The target is the pentacotripeptide-repeat region of a PRORP domain-containing protein from Trifolieae.

Target sequence: MHDRGQPPNVITYSSILDALFKNHQVDKAIELLAKIKDQGIQLNFYTYTILVRGLCKNGRIKDALEIYRELLIKGYHFDVKMYNVMIDGICNKGLFDEALSLMSKMEDNGCNPNCITYTTLIHALSKNGMNEKAVKLHHEMIARGLSYE

Starting binder sequence: SDDDEEDEDEEEIDLLLELAKKLNLLEELYQVIRDRNPERAEYLADEIDIIFKELKQGQSPEVLIEKVDNIYKKYAAQ

Modelled complex:
Amino acid sequence: MHDRGQPPNVITYSSILDALFKNHQVDKAIELLAKIKDQGIQLNFYTYTILVRGLCKNGRIKDALEIYRELLIKGYHFDVKMYNVMIDGICNKGLFDEALSLMSKMEDNGCNPNCITYTTLIHALSKNGMNEKAVKLHHEMIARGLSYE
Amino acid sequence: SDDDEEDEDEEEIDLLLELAKKLNLLEELYQVIRDRNPERAEYLADEIDIIFKELKQGQSPEVLIEKVDNIYKKYAAQ
């Protein structure tokens, strides 16, 4: 079911990109996006949230972060769910310093980490032998009154 | 052949872009029909939804382009 409240270009390109991500055709989605941009077709924040989620879910973290940075420059704000998807993807690539940096940046941008944010990082750090950092985050989570469930 | 795989990918991307432009025409047609015949517009929306479902299932863009052309002819005839 499409969101018919969006302009036709947004509906069409968002749906095709989403279909390609869902069928694991990530390289085709990225190449199609490049051609869309080359033709001067205007996309909006809704389309870009689909791109960031799809890229993260398919392990393309560098591409997702590039779009994220571009959107921040344009003044867009992400919710905690989007940050959690990005942090999870970064952790799965073993890029723990970058994941911790993104958690700090989400607070700077007015988005408070939640239980999922903390547990994602704590689990990834503990599993990879970074116990001192995991303990620090665990204490911080408790100090903030977040539940471990 | 293995060496032709990249050329086929570029051709498929061009077909996906063509498909997108044709689907955009259907979405515009939906907007035109919606105000005057909401029931007919809903049937068009259902047919558009089927195209996206087939794309998610891996259907060839070339096959889908032909289906979209037929849908456009059907609904533009009014």

All structures and effects on binding described here are computed predictions, and none has been tested in an experiment.

## Variant 1: L17S/N24M

L17S/N24M, both in the binder's first helix, ranked far lower than the starting design, which remained the template. L17 had rested against target L32 and Q39, while N24 lay against target P8 and hydrogen-bonded to N9. The variant could not be placed reliably on the target. Giving up a nonpolar side chain and a hydrogen-bonding amide together probably weakened the predicted interface.

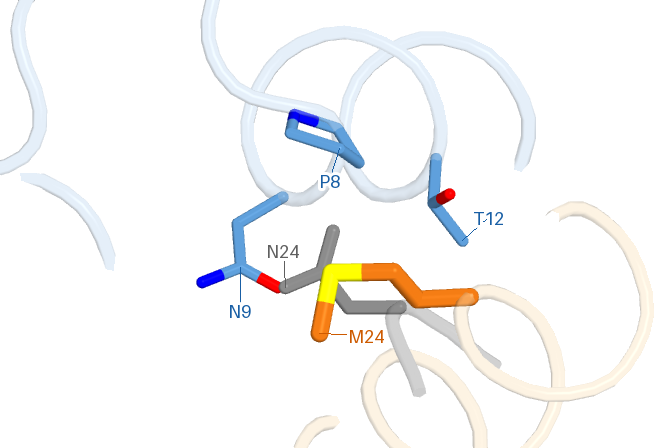
N24M near target P8, N9 and T12, with the old side chain in gray, the new one in orange and target residues in blue. Only one of the repeated predictions is pictured each time, with dashes for its possible hydrogen bonds; the discussion ignores those that don't recur across predictions.

## Variant 2: E12G/G58N

With E12G/G58N, the ranking was essentially unchanged, and the template was kept. Glycine removed the first helix's salt bridge to target K28, while N58, in a binder loop, gained hydrogen bonds to target N23 and Q25. The gains and losses may have cancelled, or neither position mattered much.

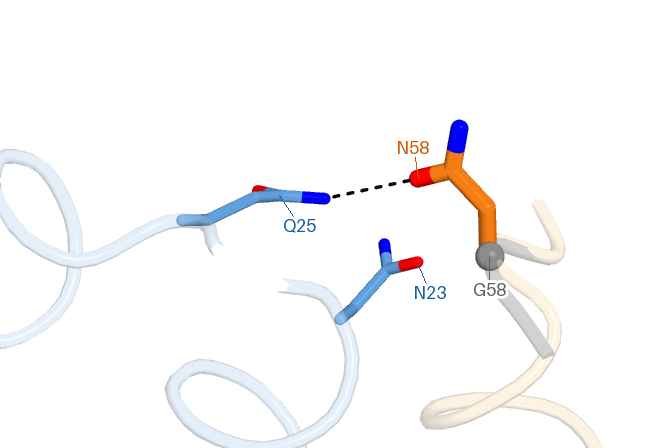
G58N beside target N23 and Q25.

## Variant 3: D9R/E12Q/L16F

The first-helix substitutions D9R/E12Q/L16F ranked higher and became the template. R9 formed a salt bridge with target E31, which aspartate could not offer. Q12 stayed against target K28 but gave up the charge pairing. F16 kept leucine's contacts with target L20 and L32 and also reached I16, suggesting that the ring covered this nonpolar patch more fully. The share of each substitution could not be separated.

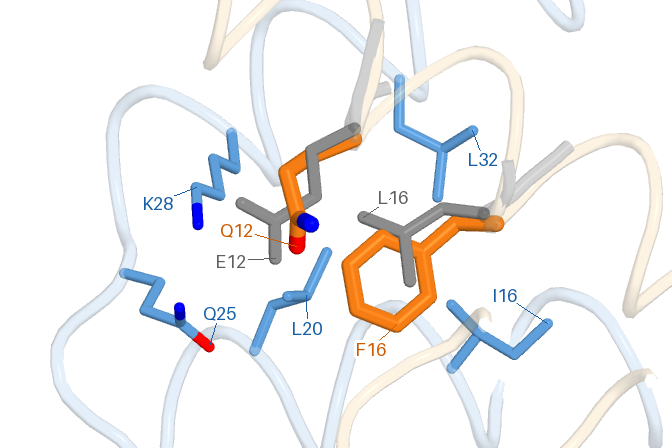
L16F and E12Q with target I16, L20, K28 and L32.

## Variant 4: D14T/Y30E/I48A

D14T/Y30E/I48A ranked lower and was set aside. In the first helix, T14 lost the salt bridge to target K35, and E30 lost tyrosine's contact with target H2. Either loss could explain the drop. Position 48, in the second helix, had no consistent target contact before or after, so any effect there was probably indirect.

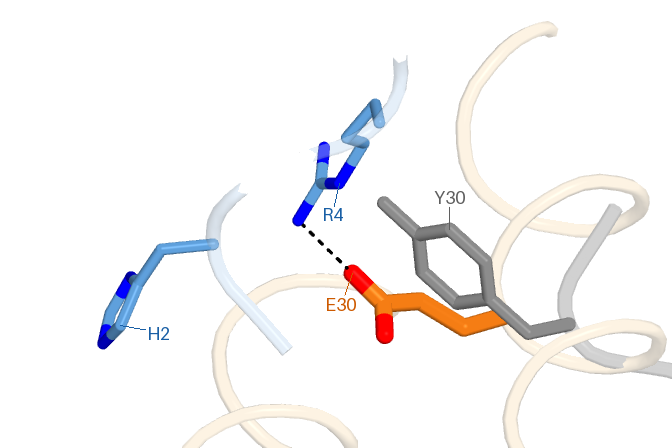
Y30E near target H2 and R4.

## Variant 5: E27N/L55R

Combining E27N/L55R sent the design far lower in the ranking. E27 had only grazed target H2 and P8, whereas L55, in the second helix, had sat against target I16 and A19. No dependable binding arrangement emerged. Putting a charged arginine on that nonpolar surface seemed the likelier cause.

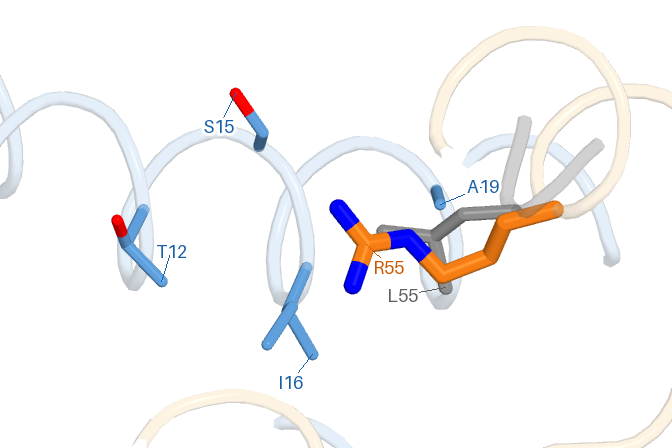
L55R overlaid on the template's pose, near target S15, I16 and A19.

## Variant 6: F16L/A20D

F16L/A20D ranked far below the template. Back as leucine, position 16 held on to target L20 but lost I16 and L32. One helical turn along, A20 had touched target Y13. Its replacement added hydrogen bonds to target T12 and the Y13 backbone, yet binder D14 lost its salt bridge to target K35. The new bonds may not have repaid the cost of fitting a larger, charged group into a close approach.

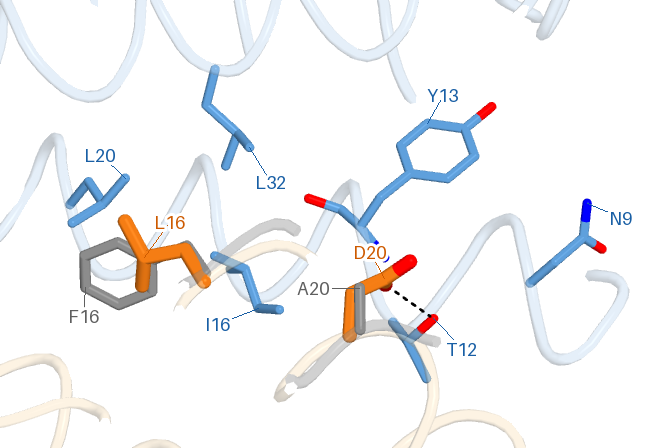
A20D and F16L among target T12, Y13, I16, L20 and L32.

## Variant 7: F16T/L23V/E27L

The triple substitution F16T/L23V/E27L, all in the first helix, also ranked far lower. T16 only skimmed target I16, L20 and L32, the patch phenylalanine had covered. V23 kept the contact with target T12, and L27 settled against target M1, P8, I11 and T12. Those additions apparently could not make up for a small, polar residue at position 16.

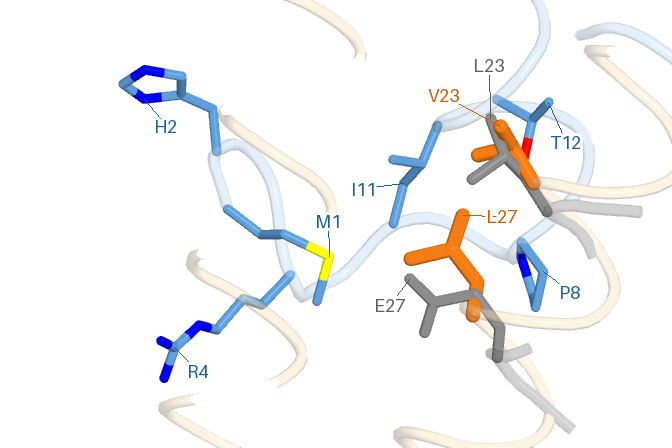
E27L and L23V with target M1, P8, I11 and T12.

## Variant 8: L17Q/A20S/L55H

A far lower ranking followed from L17Q/A20S/L55H. In the template, L17 met target Y13, L32 and Q39, A20 met target Y13, and L55 met target I16 and A19. The variant had no trustworthy placement. Every substitution added polarity against a largely nonpolar surface, a plausible explanation that singled out none of them.

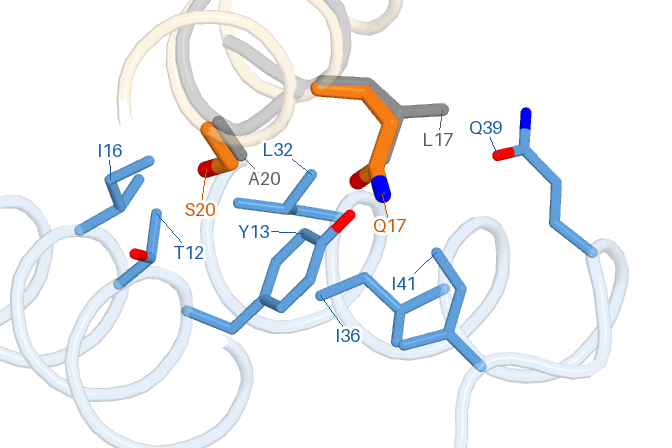
L17Q and A20S superimposed on the template's pose, near target Y13, I16, L32 and Q39.

## Variant 9: F16Y/L17P/I48L

F16Y/L17P/I48L ranked far lower, and its position on the target was uncertain. F16 and L17 had together covered a patch including target Y13, I16, L20 and L32, while I48 had made no lasting contact. Proline lacks the backbone hydrogen that a helix needs and may have distorted this stretch. Tyrosine's hydroxyl may also have been awkward to bury.

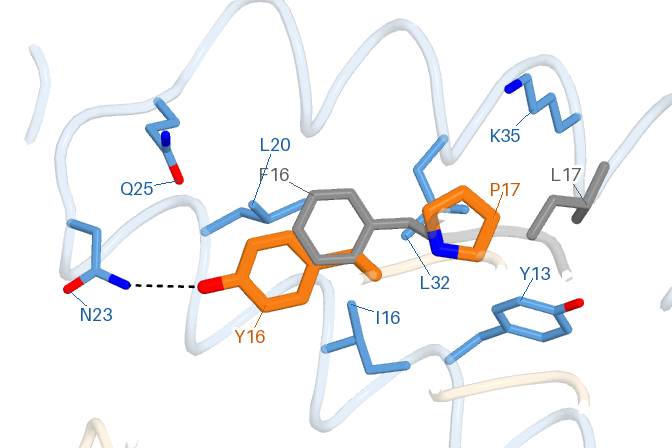
F16Y and L17P with target Y13, I16, L20 and L32.

## Variant 10: I13K/G58H

The pair I13K/G58H landed far below the template. I13, in the first helix, had nestled among target K28, E31, L32 and K35, while loop residue G58 had only brushed target N23. No convincing complex was predicted. Lysine at position 13 probably sacrificed nonpolar packing while bringing positive charge close to the target's lysines.

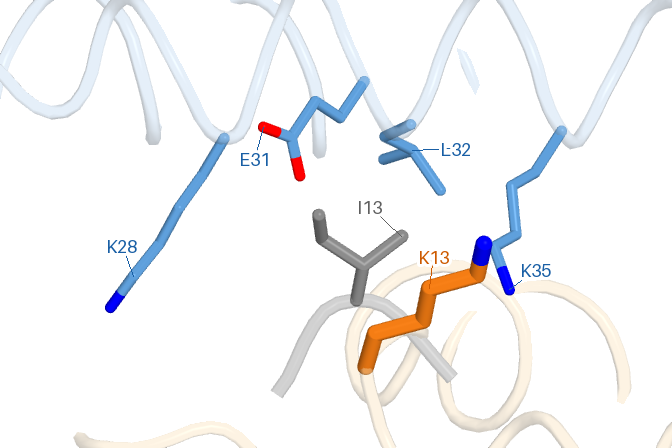
I13K laid onto the template's pose, among target K28, E31, L32 and K35.

## Variant 11: R9F/F16K

R9F/F16K ranked far lower too, leaving variant 3 as the template. R9 had paired with target E31, and F16 had covered target I16, L20 and L32. The variant could not be positioned with confidence, but its chemistry looked mismatched at both sites: a nonpolar ring where the target was charged, and a charge where it was nonpolar.

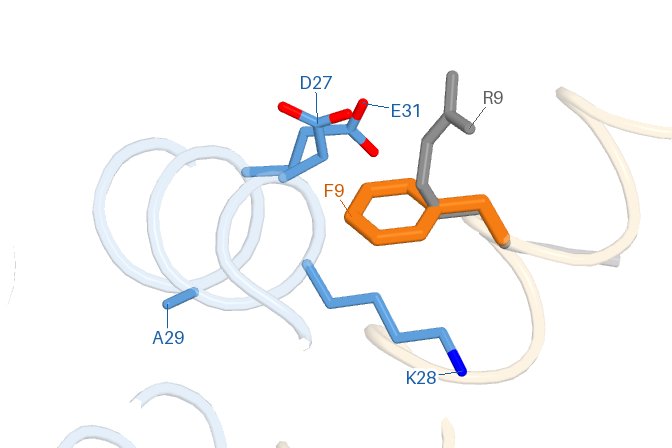
R9F overlaid on the template's pose, beside target D27, K28 and E31.

## Variant 12: A20G/K56Y

With A20G/K56Y, the design ranked higher, and both substitutions were carried forward. K56, in the second helix, had sat next to the similarly charged target K22. Tyrosine removed that pairing, lay against target D18, A19 and K22, hydrogen-bonded to D18 and kept the backbone hydrogen bond to target N23.

G20 made only glancing contact where alanine had touched target Y13, but binder L17 and K21 gained backbone hydrogen bonds to that tyrosine. Removing the methyl group may have let it approach the helix more closely. Either substitution, or both, could have driven the gain.

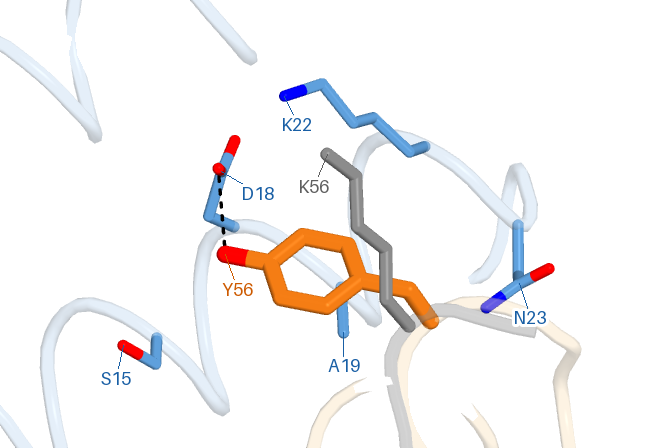
K56Y with target D18, A19, K22 and N23.

## Variant 13: L19M/E27V/L55P

Against the new template, L19M/E27V/L55P ranked far lower. L19 and E27 had been only lightly engaged, with target I16 and P8 respectively, while L55 had leaned on target I16 and A19. No reliable complex emerged. Proline was the main suspect, since it removed that leucine and could have disrupted the second helix right beside Y56.

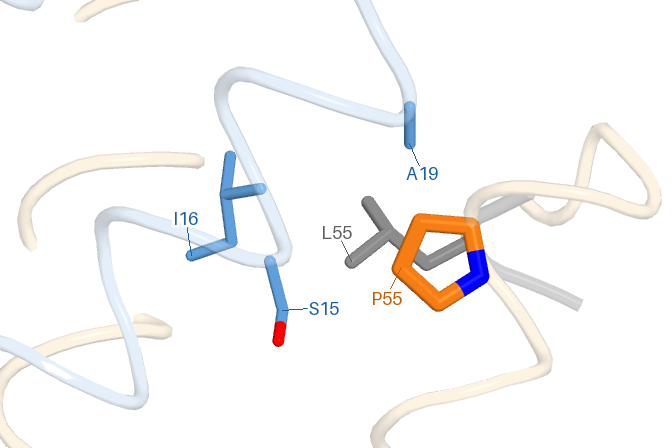
L55P near target S15, I16 and A19.

## Variant 14: R34W/A45M/F52A

R34W/A45M/F52A ranked lower and was not kept. W34, in the first helix, removed a positive charge near target R4 and touched target P7. In the second helix, the previously unengaged position 45 reached target P8, and A52 met target I11 where phenylalanine had met S15. Meanwhile, binder N24 lost its hydrogen bond to target N9, and binder L23 moved off target T12. The binder seemed to have shifted, perhaps trading useful contacts for less valuable ones.

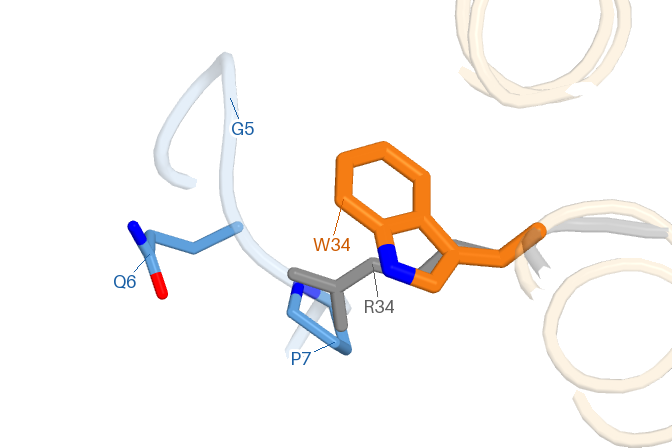
R34W near target G5, Q6 and P7, with the template laid onto the variant's pose.

## Variant 15: G20F/N24M

The ranking fell far lower with G20F/N24M. G20 had lain close to target T12, Y13 and I16, and N24 had hydrogen-bonded to target N9 and T12. As in variant 1, which also carried N24M, the binder's placement was unresolved. Methionine could not replace the amide's hydrogen bonds, and phenylalanine probably needed more room than position 20 offered.

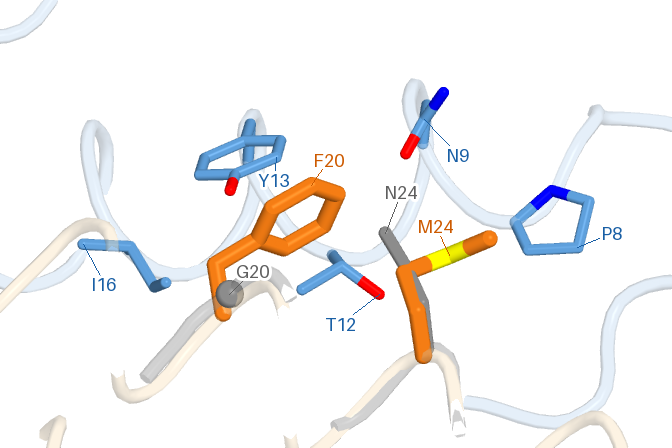
N24M and G20F superimposed on the template's pose, near target N9, T12, Y13 and I16.

## Variant 16: F16V/L55R

F16V/L55R came out far lower than the template. F16 and L55 had converged on target I16 from different helices, with F16 also covering target L20 and L32, and L55 target A19. The variant yielded no dependable arrangement. Shortening one side chain and charging the other probably undermined the same nonpolar patch from both sides.

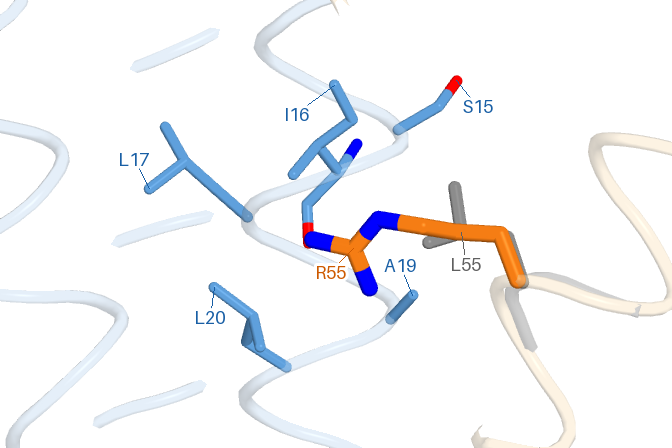
L55R laid onto the template's pose, beside target I16, A19 and L20.

## Variant 17: I13V/L17F

The first-helix pair I13V/L17F ranked higher and became the template. F17 retained leucine's contacts with target Y13, L32, I36 and Q39, including the backbone hydrogen bond to Y13, and extended to K35 and I41. V13 stayed on target E31 and L32 while exchanging K35 for K28, and binder F16 lost touch with target L32. The new ring plausibly filled its site better, perhaps with valine making room, though neither substitution was tried alone.

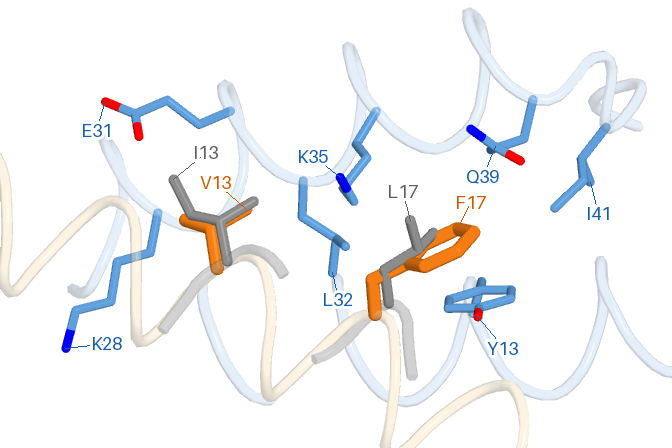
L17F and I13V among target Y13, E31, L32, K35 and I41.

## Variant 18: F17L/G20Q

F17L/G20Q ranked far lower, so the template stood. L17 still met target L32, K35 and Q39 but lost Y13, I36 and I41. Q20 pressed against target T12, Y13 and I16 and hydrogen-bonded to T12, while binder N24 and K21 lost their hydrogen bonds to target T12 and Y13, respectively. Since leucine had served at position 17 in earlier templates, crowding by glutamine probably contributed to the fall.

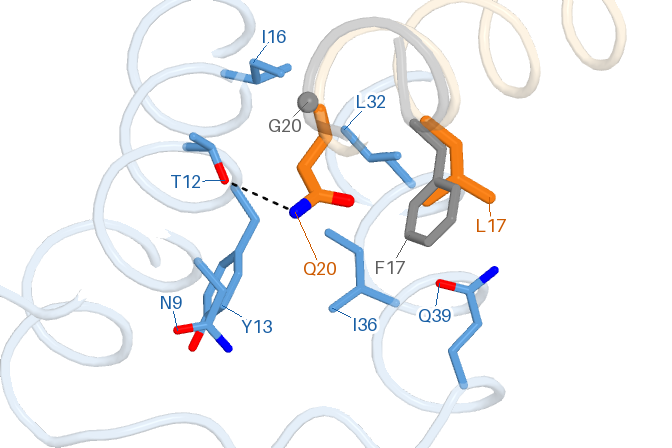
F17L and G20Q with target T12, Y13, I16, L32 and Q39.

## What the target wants from a binder

The best design was variant 17, which carried D9R/E12Q/I13V/L16F/L17F/A20G/K56Y. It ranked far higher than the starting design and had a confidently predicted interface.

Final binder sequence: SDDDEEDEREEQVDLFFELGKKLNLLEELYQVIRDRNPERAEYLADEIDIIFKELYQGQSPEVLIEKVDNIYKKYAAQ

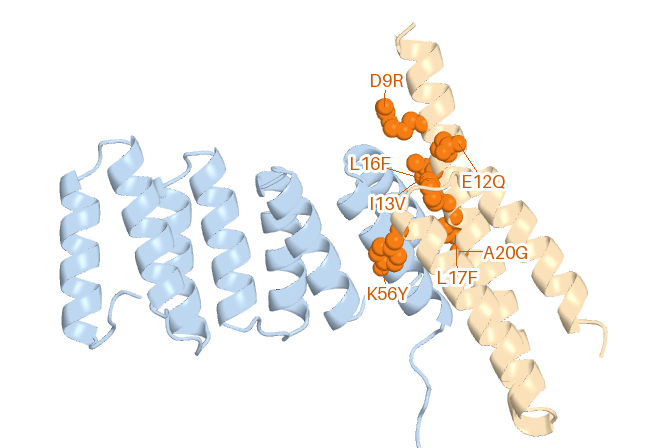
The final complex, with the target in pale blue, the binder in pale orange and side chains that differ from the start as orange spheres.

The predictions favored a nonpolar center supplied by two binder helices: F16 on target I16 and L20, F17 among target Y13, L32, I36 and I41, and L55 on target I16 and A19. Valine or isoleucine suited position 13, beside target L32. Position 20 appeared to need very little bulk, since glycine and alanine were accommodated and every variant with something larger ranked far lower.

Around that center, the predictions favored matched polar partners: R9 for target E31, D14 for target K35, the N24 amide for target N9 and T12, and Y56 for target D18. Binder L23 and F52 added packing against target T12 and S15, respectively.

Because substitutions always came in groups, these preferences remain inferences. Taken together, they argued against charged or small polar residues in the nonpolar center, proline in the contacting helices, bulk at position 20 and new contacts gained at the expense of N24's hydrogen bonds.